# Designing an antibody Fv against a DUF5615 domain-containing protein

Target, from a marine sediment metagenome: MKLYRIFTENVNYQNITERLDIHFPNGYTIINANGARQGQREKSLIIEIVINSPVAFYKPVEQFVYWLKKFNEQDAVLLEVIECESRLL

Starting Fv: VH: EVQLVESGGGLVQPGGSLRLSCATSGYTSGFLQNHWMRQAPGKGLEWVAGIGQRKGKTSYADSVKGRFTISVDKSKNTLYLQMNSLRAEDTAVYYCARDVDIPPPYDPIPLDVWGQGTLVTVSS VL: DIQMTQSPSSLSASVGDRVTITCRASQDISDERNWYQQKPGKAPKLLIYYTDSLESGVPSRFSGSGSGTDYTLTISSLQPEDFATYYCQQDKVTSSTFGAGTKVEIK

Co-folded model of the target and the binder:
Amino acid sequence: MKLYRIFTENVNYQNITERLDIHFPNGYTIINANGARQGQREKSLIIEIVINSPVAFYKPVEQFVYWLKKFNEQDAVLLEVIECESRLL
Amino acid sequence: EVQLVESGGGLVQPGGSLRLSCATSGYTSGFLQNHWMRQAPGKGLEWVAGIGQRKGKTSYADSVKGRFTISVDKSKNTLYLQMNSLRAEDTAVYYCARDVDIPPPYDPIPLDVWGQGTLVTVSS
Amino acid sequence: DIQMTQSPSSLSASVGDRVTITCRASQDISDERNWYQQKPGKAPKLLIYYTDSLESGVPSRFSGSGSGTDYTLTISSLQPEDFATYYCQQDKVTSSTFGAGTKVEIK
């Protein structure tokens, strides 16, 4: 199992959730957070998706990140991929 | 069907100015990024400038920084390129192109819609 | 800025040939690897985006692949309408770079 964490600005929240619903119909979690970069404080989102994927760059995640960067006009989006063991109880 | 039409090209002397327009007609669900490209006679494609549809974040090729200004008028759905201090090397066909935002499960399509181009000639 | 090295600059081929065009970026561009076709007097036309996704209406004889700094466009069986110039592109939000182009000519 892999946990994908996508770190992005907290803007256009409704558009983000609409897109996530389509790419990840099996579920995702959004955490509101406060980030900092080069002395600037910013509201951010951490989007978490747990998927059984054999590869780090899972295509639906790549598609979402591509859209997100263009839509939010962000130069980069941090993606973390973490090996994990997950069970739905 | 979405169509892009460039206008405002023509003959201009070095040091002169032109303003290019890119009018959009037809229906679409939206755009993400807006671009100007150019192609000198017999040469390859060169990206010139880009502007984000939502926030208006601009970017420029090094060859045009400080001389060209890209802008978008959302209410008229029109993209502009203000070209100042023109040089002979700016002679080219100028294309506008726009990234179309399409609903999932599809990827957004980069530079999906192009105009047919407008010729800018910078000559004495 | 990222530099895009496209090769070959031109090639001659016959109908039915397999054609491969390559691009190499000066840096890892894992995001956007696109290919365009341009015929004389026409605007460029998107063929492949996101490395290997075919644009609507593009024949399945076109394919893309690659990773890291290297990626390719392949035409599995060249057709008469495929004689054109092909451009690779790296597309980022704040910049974009095209390769110098590959002219595919009839032998």

The site comprised a helical surface (R19 to H23 and K59 to N72), the adjoining loop residues E73 and D75, and E9 on a strand. CDR-H3 lay along the helices, CDR-H1 met K70 and F71, CDR-H2 held E73, and the light chain flanked Y66.

Antibody residues carry H: or L: and are numbered sequentially along each chain; unprefixed residues are the target's. Each trial was compared with the incumbent, the best design so far. All structures and binding effects are computed, and only experiments could confirm them.

## Trial 1: CDR-H2

H:K55->Y + H:K57->Y was predicted to be harmless. The lysines' salt bridges to E9 and D75 disappeared, but H:Y55 hydrogen-bonded to N12, and both positions kept their packing and backbone hydrogen bonds with E73. Those contacts may matter more than the charges. The incumbent stayed.

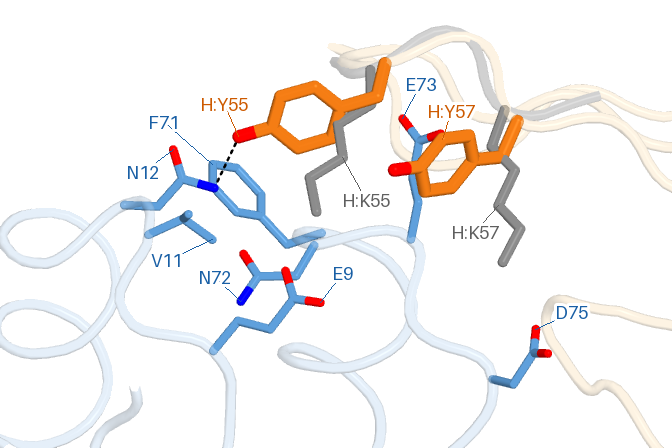
H:K55->Y + H:K57->Y near E9, N12, E73 and D75, with old side chains gray, new ones orange and target residues blue. Dashes in these pictures mark polar contacts in a single prediction; only those that persist from model to model count as bonds in the text.

## Trial 2: CDR-H3

H:I102->E + H:I109->V outperformed the starting design in silico and became the incumbent. H:102 kept its backbone hydrogen bond to R19, and H:109 had no steady contact before or after. Backbone bonds appeared from H:Q53 to E73 and L:K92 to K70, but the mutated residues' own contacts did not explain the gain.

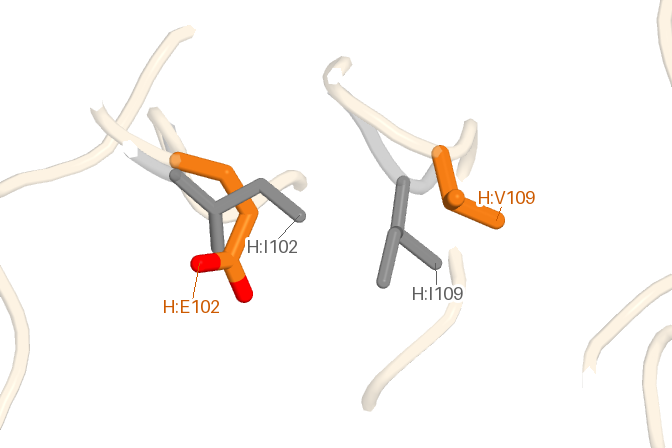
H:I102->E + H:I109->V, with no target residue close enough to draw.

## Trial 3: CDR-H1 and CDR-H3

H:L32->W + H:D101->V + H:P105->D was predicted to weaken binding and was dropped. The pose shifted, and tryptophan lost the leucine's packing on W67, K70 and F71. Valine packed on F71 but could not reproduce the aspartate's salt bridge to R19 or hydrogen bond to W67. H:D105 gained a backbone bond to R19, apparently too little compensation.

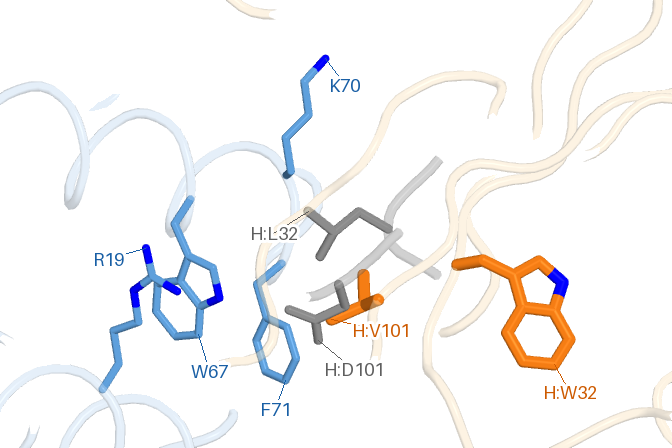
H:D101->V + H:L32->W beside R19, W67, K70 and F71.

## Trial 4: CDR-H1 and CDR-H3

H:Q33->Y + H:D107->F was predicted to strengthen binding, and both mutations were carried forward. H:Y33 gave up a hydrogen bond to the K70 backbone but packed on K70 and E73. Where aspartate had touched only Q63, H:F107 reached H23, P60, Q63 and F64. Broader packing plausibly helped, though neither ring was tested alone.

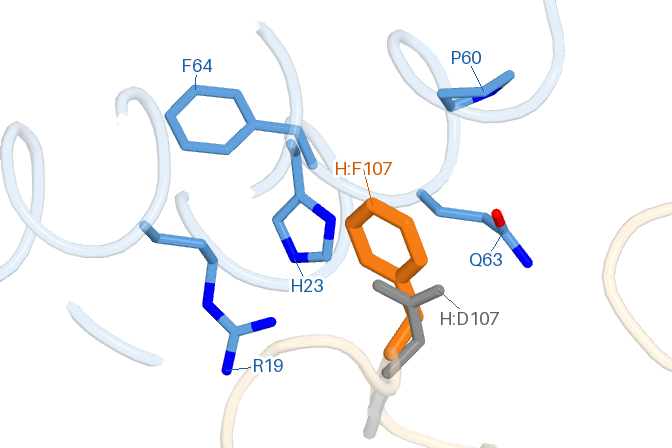
H:D107->F among H23, P60, Q63 and F64.

## Trial 5: CDR-L1 and CDR-L2

L:D31->G + L:Y50->I left predicted binding about the same and was not kept. Glycine removed an acid that had rested against the acidic E62. Isoleucine preserved the tyrosine's backbone bond to K59 and packing on Q63 and Y66, adding E62, so an aromatic ring seemed unnecessary here.

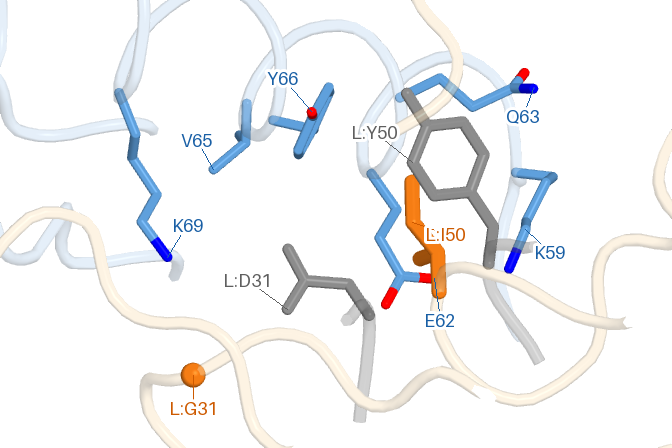
L:Y50->I + L:D31->G near K59, E62, Q63 and Y66.

## Trial 6: CDR-H2 and CDR-H3

H:G52->I + H:P104->L + H:F107->K underperformed badly in silico and was discarded. The variant could not be placed reliably on the target, so its contacts are unknown. It had added bulk beside E73, replaced the proline resting on R19 and I22, and exchanged a packed ring for a charge; any of these could have contributed.

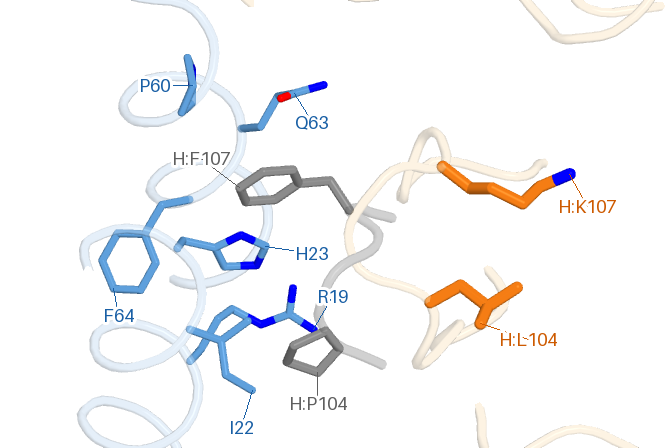
H:F107->K + H:P104->L laid onto the incumbent's pose, near R19, I22, H23 and F64.

## Trial 7: CDR-H2 and CDR-H3

H:G52->K + H:G56->T + H:Y106->W was predicted to be very harmful and was rejected. H:K52 bonded to E73 and D75, and H:W106 added contacts with I22 and H23. However, H:56 and H:K57 lost their backbone bonds to E73, and H:L32 left W67 and K70. Glycine permits backbone shapes that other residues resist, so these replacements may have distorted CDR-H2.

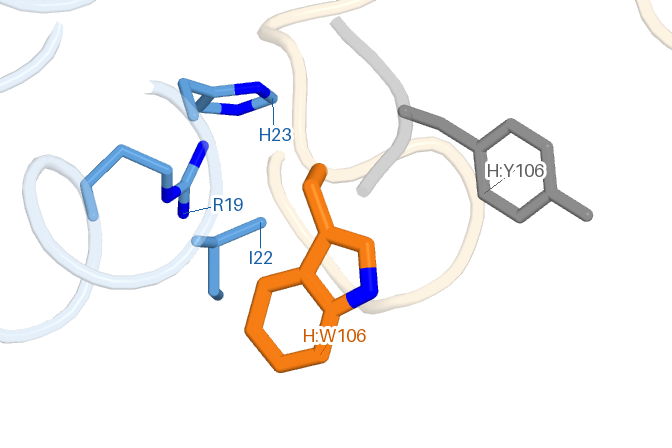
H:Y106->W beside R19, I22 and H23.

## Trial 8: CDR-H3

H:E102->L + H:Y106->R + H:F107->G was predicted to be neutral, and the incumbent stood. H:L102 retained the backbone bond to R19, while H:106 lost its own. Glycine gave up the phenylalanine's packing, though H:P104 gained H23 and H:D99 bonded to Y66. This suggested that the H:107 ring was dispensable.

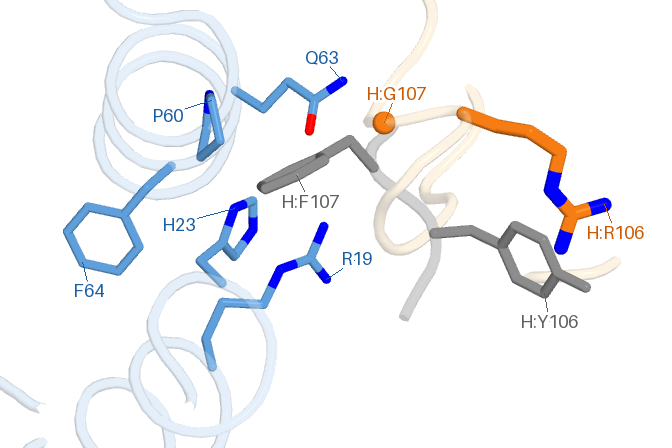
H:F107->G + H:Y106->R near R19, H23, Q63 and F64.

## Trial 9: CDR-H2 and CDR-L3

H:R54->F + H:K55->R + L:S96->Y was predicted to be helpful and became the incumbent. H:F54 lost a hydrogen bond to N12 but stayed against F71, a natural aromatic partner. H:R55 kept the E9 salt bridge and added packing on V11 and N72. L:Y96 hydrogen-bonded to K70, which serine had not steadily reached. The pose also shifted, moving H:F107 from H23 toward K59, so no single change could be credited.

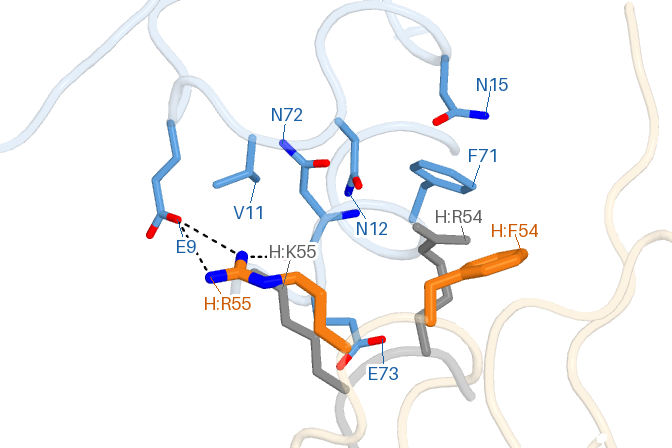
H:K55->R + H:R54->F near E9, V11, F71, N72 and E73.

## Trial 10: CDR-H3 and CDR-L3

H:E102->I + H:F107->T + L:V93->T performed much like the incumbent in silico and was not adopted. H:102 again bonded to R19 through its backbone, regardless of side chain. The smaller H:T107 kept Q63 and Y66 but lost K59 and E62, and L:T93 only grazed D75, where valine had packed. A new salt bridge from L:D31 to K59 may have offset these losses.

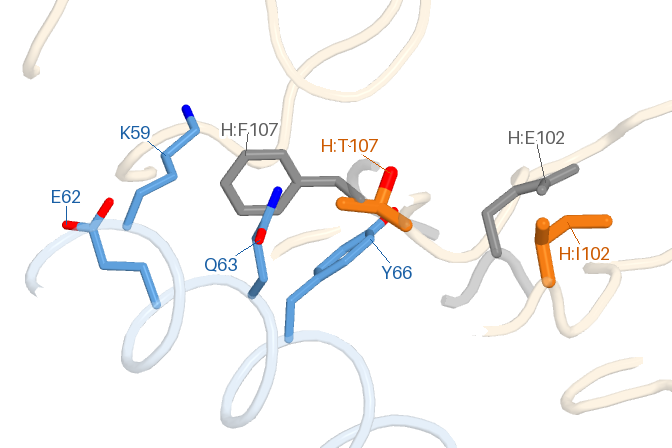
H:F107->T + H:E102->I, with K59, E62, Q63 and Y66.

## Trial 11: CDR-L1 and CDR-L2

Predicted binding was essentially unchanged by L:D31->N + L:S53->D. Asparagine turned a like-charge approach to E62 into a hydrogen bond, while L:D53 came only marginally closer to K59 than serine had. The tidier charge pairing brought no evident benefit, and the incumbent remained.

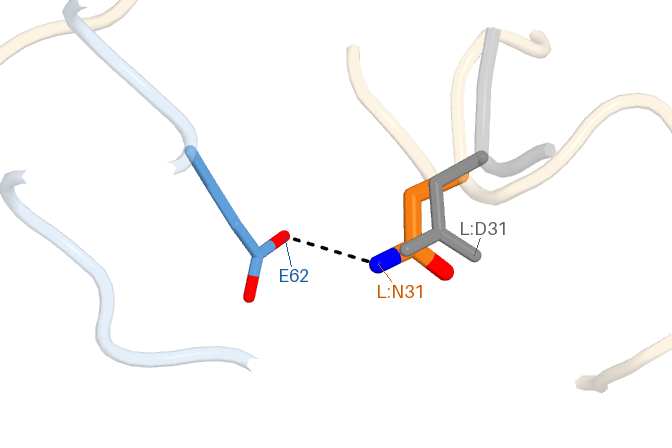
L:D31->N beside E62.

## Trial 12: CDR-H2 and CDR-H3

H:Q53->A + H:P103->L was predicted to be harmless but was not retained. Alanine kept the bond to E73, which needed only the backbone. Leucine packed on R19, which proline had merely brushed, without an apparent advantage.

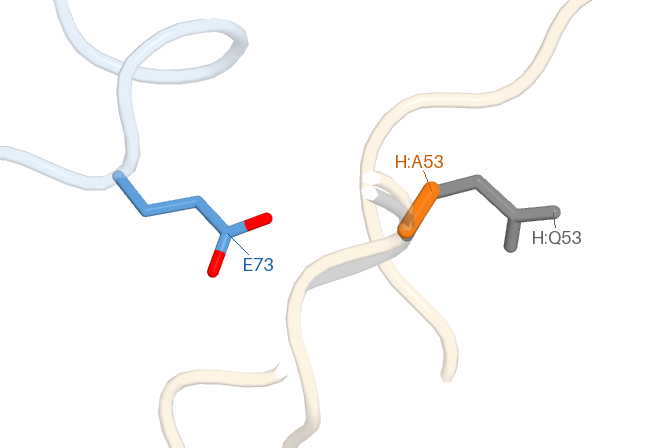
H:Q53->A beside E73.

## Trial 13: CDR-H3

H:D99->N + H:P110->R was predicted to weaken binding sharply and was dropped. The nearly same-sized but uncharged asparagine lost the salt bridge to K70, a likely cost. H:R110 made no steady contact where proline had skimmed Y66 and K70. H:P105 and H:F107 also lost contacts, hinting at a wider disturbance of the loop.

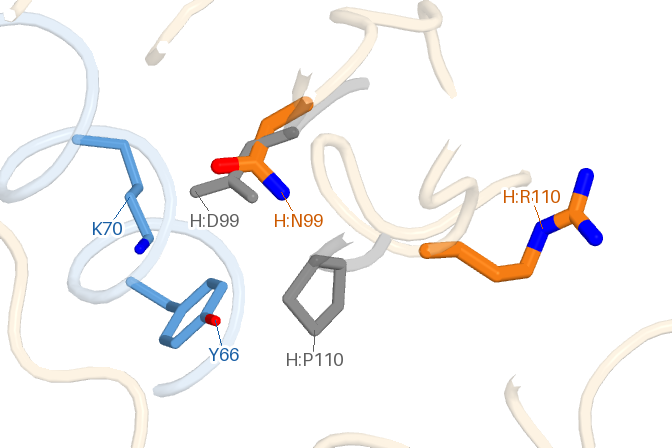
H:D99->N + H:P110->R near Y66 and K70.

## Trial 14: CDR-H3

H:D99->G + H:P104->W fell far short of the incumbent in silico and was set aside. The H:99 salt bridge vanished again, although L:E32 picked up K70. Tryptophan lost the proline's packing on I22 and H23, and H:E102 and H:P105 lost their backbone bonds to the target. Both the acid and the rigid proline may have mattered.

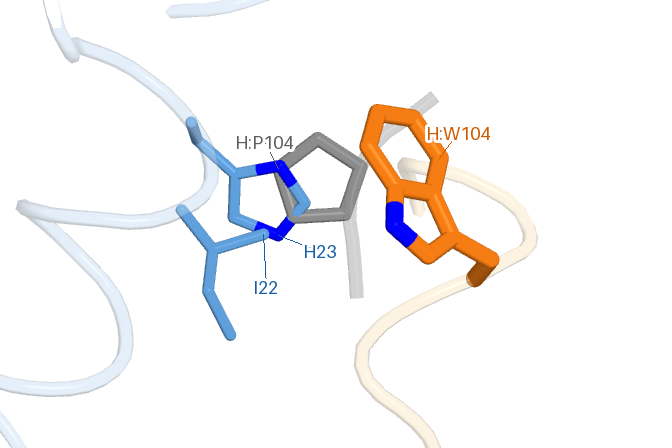
H:P104->W near I22 and H23, with the incumbent laid onto the new pose.

## Trial 15: CDR-H3 and CDR-L3

H:Y106->F + L:V93->T + L:Y96->D was predicted to be harmful and was not kept. H:106 went from slight contact with Q63 to no steady contact, and L:T93 moved from D75 to E73 and Q74. L:D96 lost the tyrosine's hydrogen bond to K70, perhaps being too short despite its complementary charge. Since L:T93 had been tolerated in trial 10, L:D96 was the likelier cause.

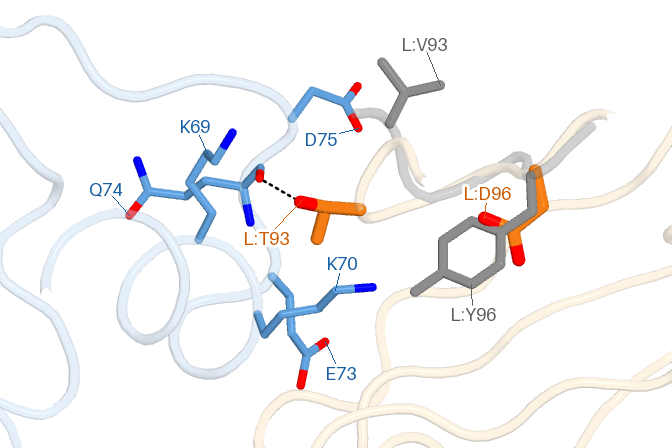
L:V93->T + L:Y96->D near K70, E73, Q74 and D75.

## Trial 16: CDR-H2 and CDR-H3

H:Q53->V + H:Y106->N made little predicted difference, leaving the incumbent in place. Valine maintained the backbone bond to E73, and asparagine, like tyrosine, scarcely met Q63. H:K57 lost its salt bridge to D75, which again appeared expendable.

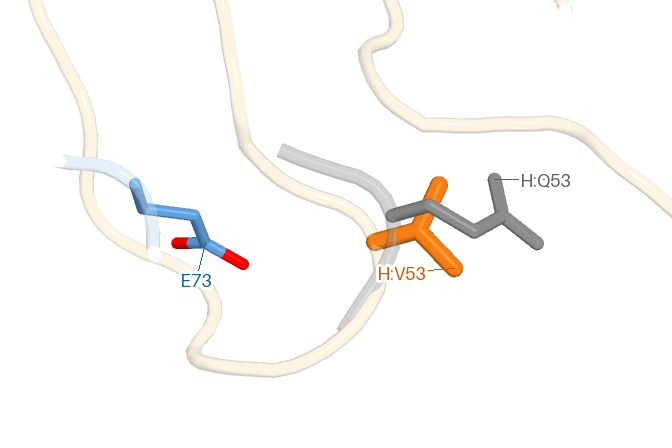
H:Q53->V beside E73.

## Trial 17: CDR-H1 and CDR-L2

H:L32->W + L:Y50->L was predicted to weaken binding greatly and was rejected. H:W32 packed on K70 and F71 and bonded to the K70 backbone, but lost W67, as did H:D101. L:L50 kept Y66 and lost E62. Together with trial 3, this suggested that tryptophan fitted H:32 poorly, though L:L50 may have shared the cost.

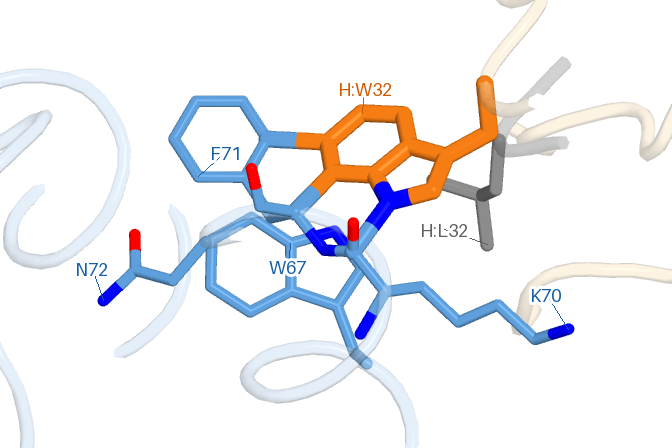
H:L32->W beside W67, K70, F71 and N72.

## The best design

The trial 9 design was the overall best, carrying H:Q33->Y + H:R54->F + H:K55->R + H:I102->E + H:D107->F + H:I109->V + L:S96->Y. It far outperformed the start in silico, with a moderately confident predicted interface.

Final Fv: VH: EVQLVESGGGLVQPGGSLRLSCATSGYTSGFLYNHWMRQAPGKGLEWVAGIGQFRGKTSYADSVKGRFTISVDKSKNTLYLQMNSLRAEDTAVYYCARDVDEPPPYFPVPLDVWGQGTLVTVSS VL: DIQMTQSPSSLSASVGDRVTITCRASQDISDERNWYQQKPGKAPKLLIYYTDSLESGVPSRFSGSGSGTDYTLTISSLQPEDFATYYCQQDKVTSYTFGAGTKVEIK

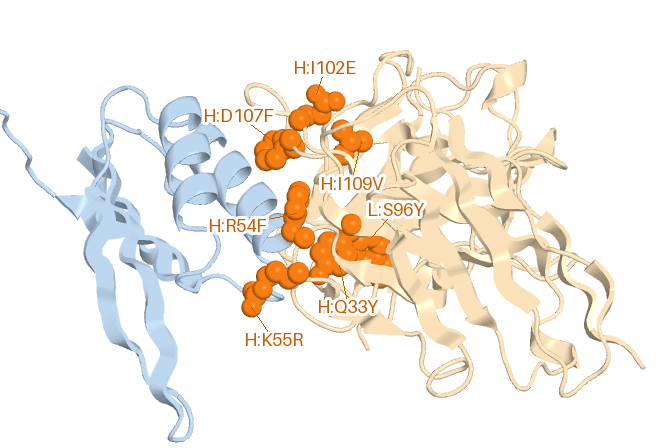
The final complex, with the target pale blue, the binder pale orange and side chains that differ from the start as orange spheres.

## What the target wants

Because mutations were tested in groups, these preferences are inferences. The predictions favored surrounding K70 with acids at H:99 and L:91, a tyrosine hydrogen bond from L:96, and packing from H:L32 and H:Y33. They also favored a CDR-H2 backbone that hydrogen-bonds to E73, with glycines at H:52 and H:56, phenylalanine at H:54 against F71, and arginine at H:55 reaching E9 and V11. Along the helices, the favored design held H:D101 against R19 and W67, the compact H:P104 on I22 and H23, and H:Y50's place in the light chain, L:50, against Y66.

There was latitude at H:53, H:102 and L:31, and H:107 accepted glycine or threonine as well as phenylalanine. The predictions argued against removing the H:99 acid, enlarging H:L32 or H:P104, replacing the CDR-H2 glycines, or putting a short acid at L:96. Extra contacts brought no predicted gain when the hold on K70 and E73 loosened.